# Designing a nanobody against LolB

A leucine on a loop, flanked by proline and glycine, marks this site on the outer-membrane lipoprotein LolB from Cellvibrionales. Nearby strands carry lysines and an arginine. All structures and binding effects described here are computed, not measured.

Target sequence: MKLRLILFIATFLAGCASYNPEKNSSPELWEPNSNRMNDLKDWRISAKLSIKSPYSGFSGRIDWTQKESSYQILISGPLGFGLARIEGNETSAHMEHKNESFVGSPDKLLSDAIGIPIPIDGWRWWLSGSPSPIGGPVEFADIVLDSHATSFSQDGWYLSFSDYSLTPIGYLPGKITGQSDQLSFKLIVSKWRNPNN

Starting nanobody: QVQLVESGGGSVQAGGSLRLSCAASGSNFSILAMGWYRQAPGKQRELVAAIYPDGETNYADFVKGRFTISRDNAKNTVYLQMNSLKPEDTAVYYCKAVDTDDDDDPEDPEYWGQGTQVTVSS

Numbering is sequential along each chain, without an antibody scheme. The binder initially surrounds target Pro78, Leu79 and Phe81 with framework and CDR residues, while its acidic CDR3 faces the strands. Each design edits the parent sequence, the best binder so far, and is compared with it.

## 1. Y59T and E107D

True or false: Y59T with E107D would boost predicted affinity.

Prediction: False; affinity goes down. Binder Glu107 in CDR3 forms a salt bridge with target Arg61 and a hydrogen bond with Ser190. Aspartate keeps neither, probably because it is shorter, and binder Asp102 also loses its salt bridges. CDR2 position 59 only grazes target Phe81 either way.

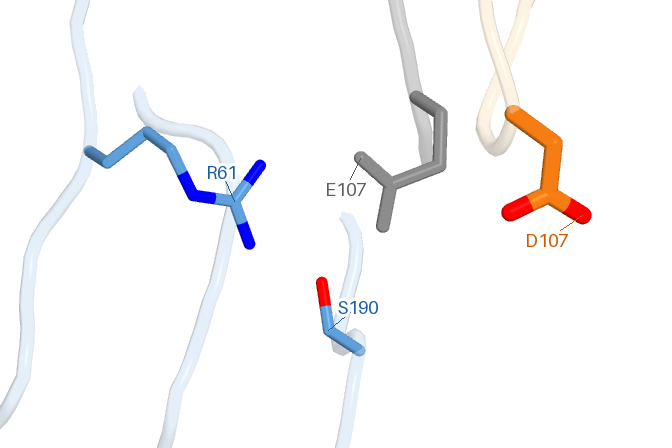
E107D near target Arg61 and Ser190, with the old side chain gray, the new one orange and target residues blue. The close-ups each come from a single predicted structure, whose polar contacts are dashed; some don't hold up in repeat predictions, and the text doesn't count them.

## 2. N58D and E107Y

What is your best estimate of how N58D with E107Y affects binding?

Prediction: It strengthens binding, and both edits enter the parent sequence. In CDR2, Asp58 keeps asparagine's contact with target Phe81 and adds a salt bridge to target Lys98. Tyr107 trades glutamate's polar bonds for packing against target Arg61 and Ser190. Either change could be responsible.

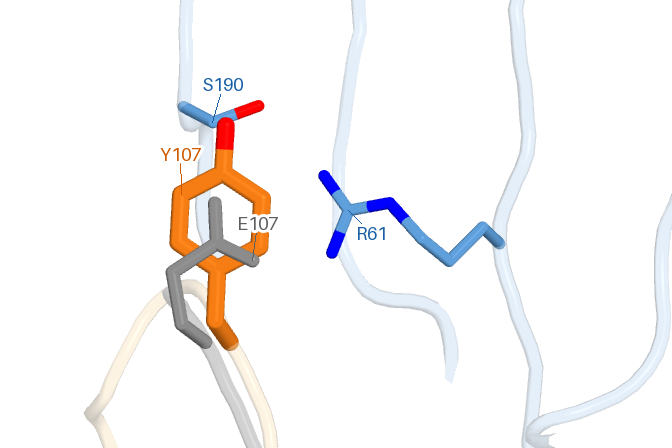
E107Y beside target Arg61 and Ser190.

## 3. D102Y and Y107R

Which direction does predicted affinity move with D102Y and Y107R?

Prediction: Downward. In CDR3, Tyr102 gives up aspartate's salt bridges to target Lys52 and Lys186. Arg107 leaves target Arg61 and Ser190 for Ile188 and sits near Lys175, where like charges plausibly repel. Binder Asp103 also switches from target Lys48 to Lys52.

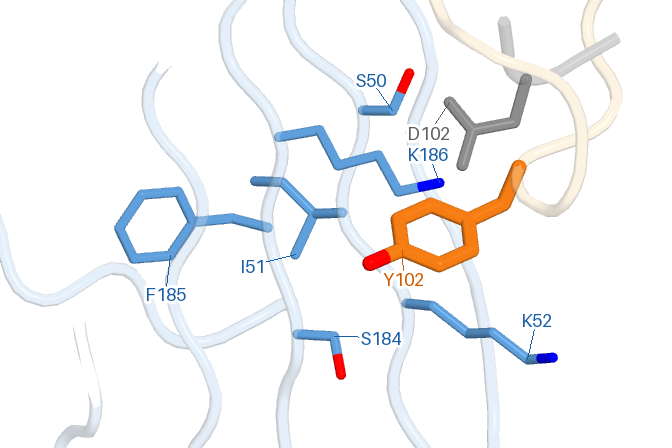
D102Y near target Ser50, Lys52 and Lys186.

## 4. Y59L and Y107F

Is Y59L with Y107F an upgrade?

Prediction: No, more of a sidegrade. Binder Leu59 brushes target Phe81 as lightly as tyrosine does. Phe107 preserves the packing on target Arg61 and Ser190, suggesting that the ring matters more than its hydroxyl.

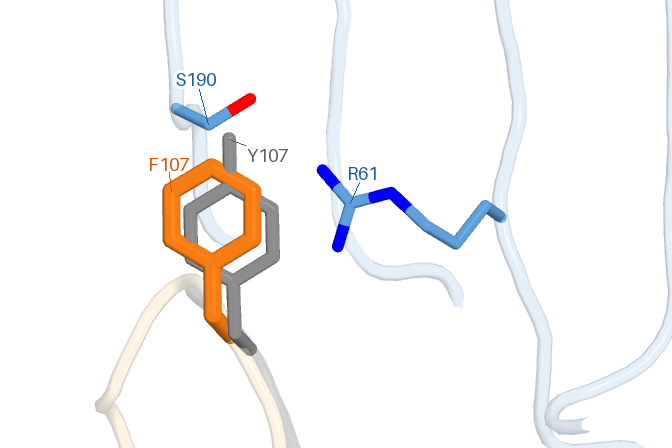
Y107F beside target Arg61 and Ser190.

## 5. T100I and D102Y

True or false: T100I with D102Y would raise predicted affinity.

Prediction: False; it stays about level. In CDR3, Ile100 rests on target Pro78 as threonine does. Tyr102 exchanges the lysine salt bridges for contact with target Ser50. Unless isoleucine compensates, those bridges seem dispensable, which points toward Arg107 as the problem in design 3.

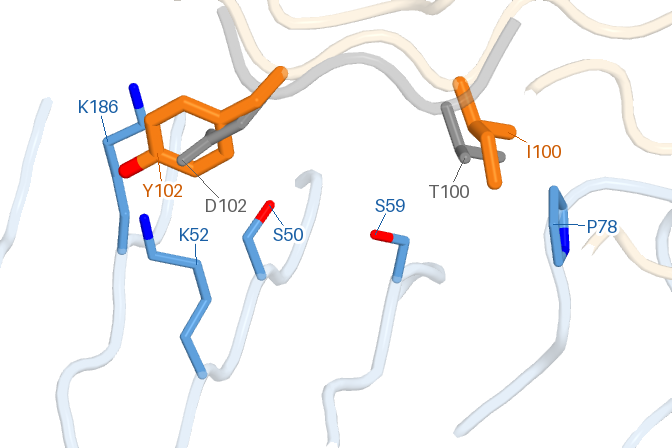
T100I and D102Y with target Ser50, Lys52, Ser59, Pro78 and Lys186.

## 6. A33W and Y107E

Would you estimate that A33W with Y107E strengthens, weakens or preserves binding?

Prediction: It weakens binding greatly. Binder Ala33 in CDR1 touches target Pro78 and Leu79. Tryptophan also reaches target Ser59, but binder Tyr52 loses Pro78, hinting at crowding. Glu107 finds no stable partner to replace the ring's contacts, and binder Asp102 loses its salt bridges.

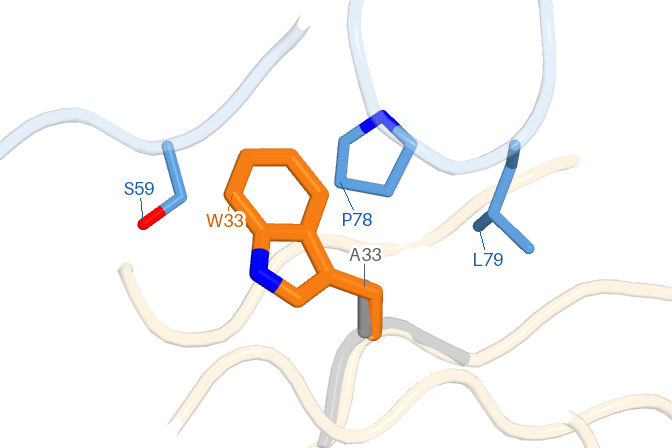
A33W beside target Ser59, Pro78 and Leu79.

## 7. A33P and D108F

Which way do A33P and D108F move predicted affinity?

Prediction: Upward, and both join the parent sequence. Compact Pro33 keeps alanine's contacts with target Pro78 and Leu79. In CDR3, Phe108 replaces a salt bridge to target Lys48 with packing across Lys48, Ser59, Gly60 and Pro78. That broader coverage may explain the gain, though the edits are not separated.

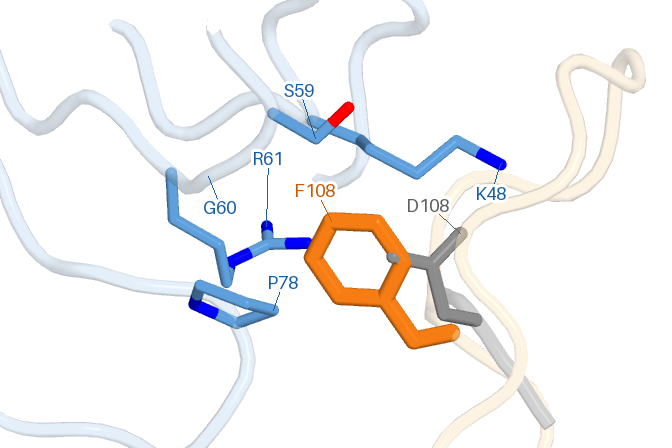
D108F among target Lys48, Ser59, Gly60, Arg61 and Pro78.

## 8. G35L and P106I

Does G35L with P106I count as an upgrade?

Prediction: No, a severe downgrade. In the parent sequence, CDR1 Gly35 lies just within reach of target Leu79. CDR3 Pro106 rests on target Ile188 and Ser190 and hydrogen-bonds to Arg61 through its backbone. The variant cannot be placed reliably, so crowding at 35 and altered loop shape at 106 are only guesses.

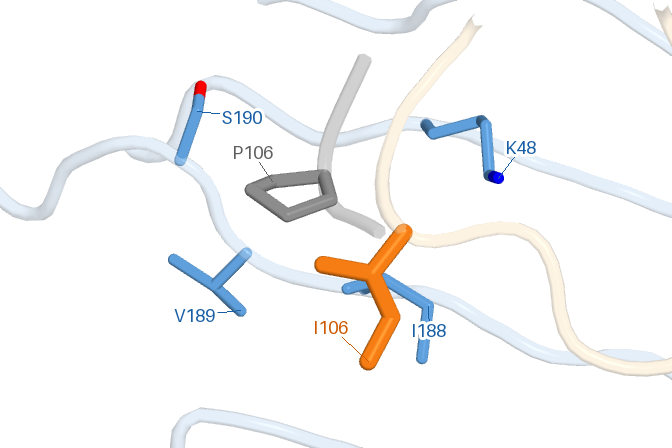
P106I, laid onto the earlier design's pose, near target Lys48, Ile188, Val189 and Ser190.

## 9. M34I and T100V

True or false: M34I with T100V would improve predicted affinity.

Prediction: False; affinity hardly changes, so neither edit is kept. CDR1 position 34 remains at the fringe of target Leu79. Val100 matches threonine's shape and its contacts with target Ser59 and Pro78, so the hydroxyl appears unnecessary.

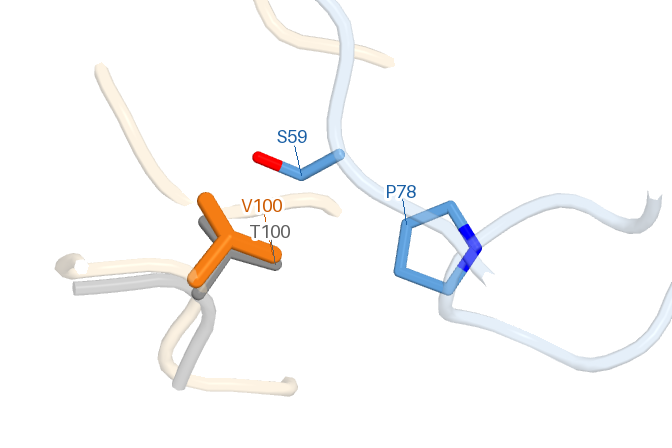
T100V beside target Ser59 and Pro78.

## 10. K96M and P106F

What is your estimate for binding with K96M and P106F?

Prediction: Much weaker. Met96, at the base of CDR3, touches target Leu79 as lysine does. Phe106 holds none of proline's contacts, and the binder shifts: its Tyr107 leaves target Arg61 and Ser190, and its Asp105 loses a backbone bond to Lys48. Proline may shape this loop, although K96M could also contribute.

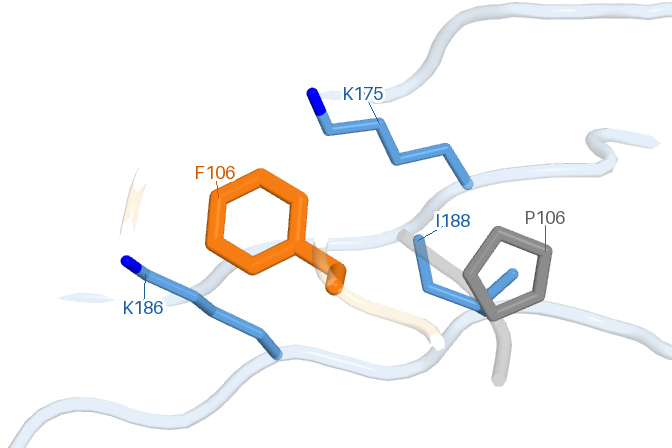
P106F near target Lys175, Lys186 and Ile188, with the old binder laid onto the new pose.

## 11. G35S and D58E

Where does predicted affinity go with G35S and D58E?

Prediction: Sharply downward. Ser35 presses on target Leu79 more than glycine does, while binder Lys96 loses that leucine and binder Tyr52 gains it. Glu58 retains aspartate's contact with target Phe81. Position 35 may lack room for a side chain, but these modest changes do not fully explain the drop.

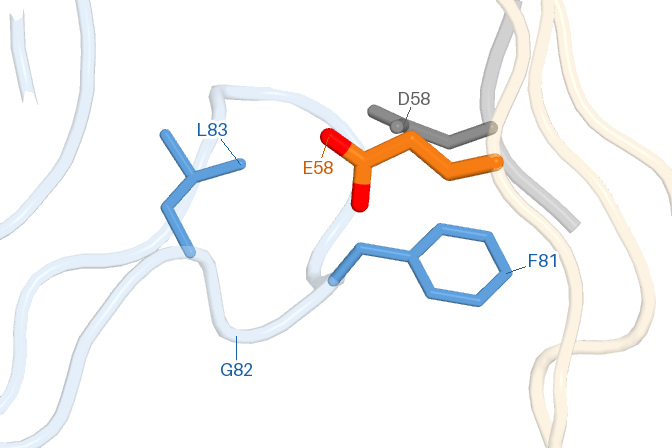
D58E near target Phe81, Gly82 and Leu83.

## 12. V98A and D104E

Is the CDR3 pair V98A and D104E an upgrade?

Prediction: No, a large downgrade. Ala98 keeps target Pro78 but loses valine's contact with Leu79. Glu104 forfeits aspartate's salt bridges to target Lys175 and Lys186 and its packing on Ile188. The binder shifts, and its residues 105 and 106 lose their backbone hydrogen bonds. Side-chain length may matter at either position.

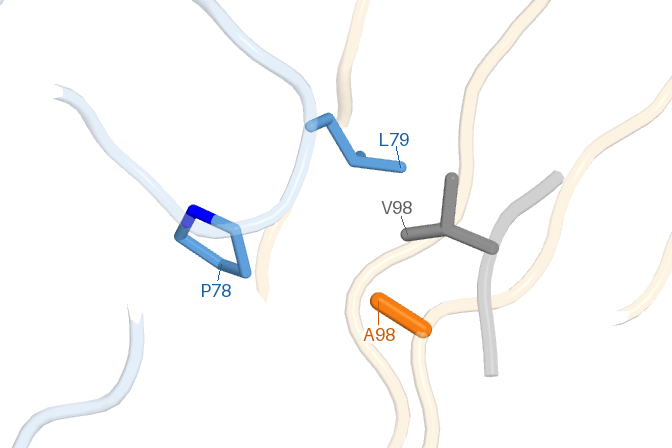
V98A beside target Pro78 and Leu79.

## 13. P33S and Y107E

True or false: P33S with Y107E would boost predicted affinity.

Prediction: False; affinity falls. Ser33 keeps target Leu79 but loses proline's contact with Pro78. Glu107 restores the salt bridge to target Arg61 and the hydrogen bond to Ser190. These polar bonds apparently cannot repay the packing lost at the two positions.

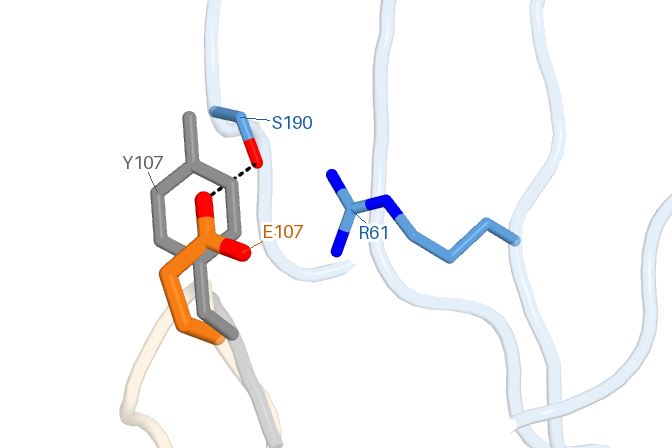
Y107E beside target Arg61 and Ser190.

## 14. M34I and D105E

By your estimate, does M34I with D105E strengthen, weaken or preserve binding?

Prediction: It strengthens binding, and both edits pass into the parent sequence. Ile34 still only skims target Leu79, and CDR3 Glu105 keeps aspartate's backbone bond to target Lys48. Binder Asp103 gains a backbone bond to target Lys186, perhaps through a subtle loop adjustment. Design 9 includes M34I without benefit, making D105E the likelier contributor.

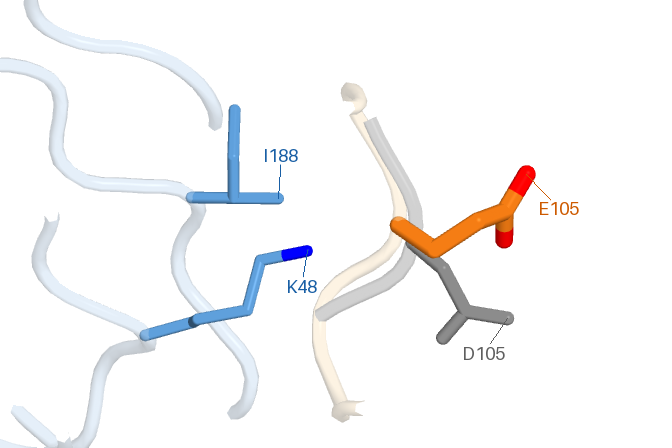
D105E near target Lys48 and Ile188.

## 15. D102R and D103M

Which direction does predicted affinity take with D102R and D103M?

Prediction: Steeply downward. Arg102 swaps salt bridges with target Lys52 and Lys186 for a backbone bond to Lys48. Met103 lies against target Lys48, Ser50 and Lys186 but cannot keep aspartate's Lys48 salt bridge. Binder Asp104 loses its bridges too. Removing two acids and adding a positive charge probably suits this lysine-rich surface poorly.

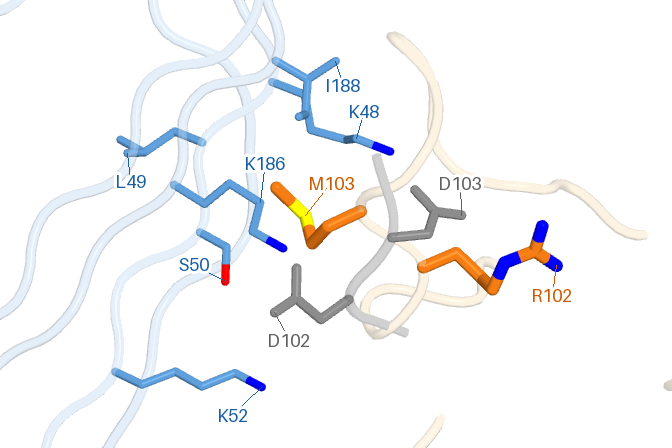
D102R and D103M among target Lys48, Ser50, Lys52 and Lys186.

## 16. P33D and K96M

Is P33D with K96M an upgrade?

Prediction: No, a major downgrade. Asp33 loses target Pro78 and puts a charge against nonpolar Leu79, which is likely costly. Met96 retains lysine's contact with that leucine. The binder shifts, its Tyr52 leaving target Pro78 and its Asp102 leaving Lys52, while its Glu110 gains salt bridges to target Lys48 and Arg61.

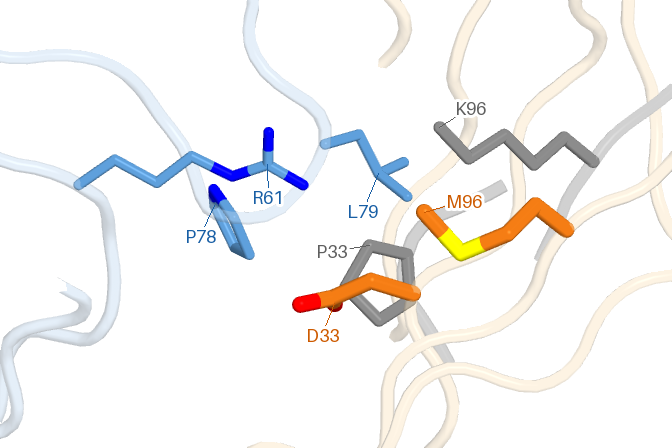
P33D and K96M with target Arg61, Pro78 and Leu79.

## 17. D58V and F108L

True or false: D58V with F108L would increase predicted affinity.

Prediction: False; affinity drops substantially. Val58 still touches target Phe81 but lacks aspartate's charge. Leu108 keeps target Lys48 and Pro78 while losing Ser59 and Gly60. A flat ring probably covers this patch better, though either edit could contribute.

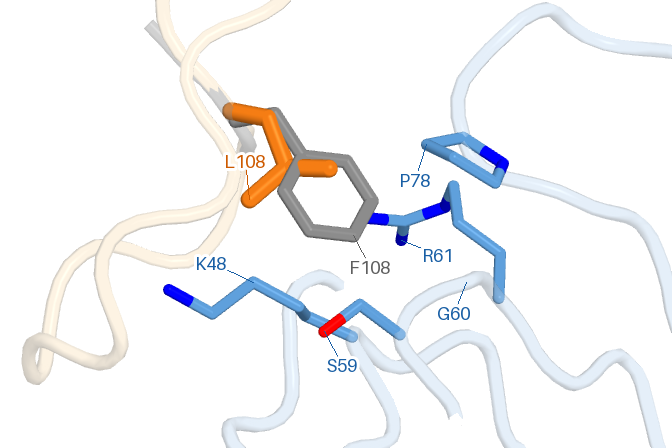
F108L among target Lys48, Ser59, Gly60, Arg61 and Pro78.

## What does this target want from a binder?

Design 14 is the overall best, carrying A33P, M34I, N58D, D105E, E107Y and D108F. It is predicted to bind far better than the start, with a confidently modelled interface.

Final sequence: QVQLVESGGGSVQAGGSLRLSCAASGSNFSILPIGWYRQAPGKQRELVAAIYPDGETDYADFVKGRFTISRDNAKNTVYLQMNSLKPEDTAVYYCKAVDTDDDDEPYFPEYWGQGTQVTVSS

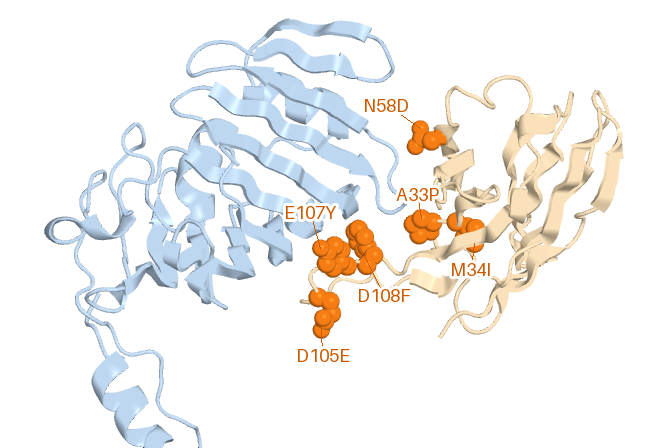
The final complex, with the target pale blue, the binder pale orange and side chains that differ from the start as orange spheres.

Because the edits come in pairs, individual preferences are inferences. Around the target's Pro78–Phe81 loop, the predictions favor a close, largely nonpolar fit: compact binder Pro33, Val98 and room left by Gly35. Binder Tyr37 hydrogen-bonds to the backbone of target Leu79, while binder Leu47, Ala50, Tyr52, Asp58 and Lys96 complete the enclosure.

Along the strands, they favor acids at binder positions 103 to 105, with Asp103 facing target Lys48 and Asp104 reaching Lys175 and Lys186. Binder Pro106 follows, then an aromatic ring at 107 against target Arg61 and Ser190, and Phe108 across target Ser59 and Gly60. Binder position 100 tolerates threonine, valine or isoleucine, and 102 accepts aspartate or tyrosine.

The predictions discourage bulky or polar residues at binder position 33, any enlargement of Gly35, replacement of Pro106 or Lys96, loss of either ring at 107 and 108, and positive charge facing the target's lysines.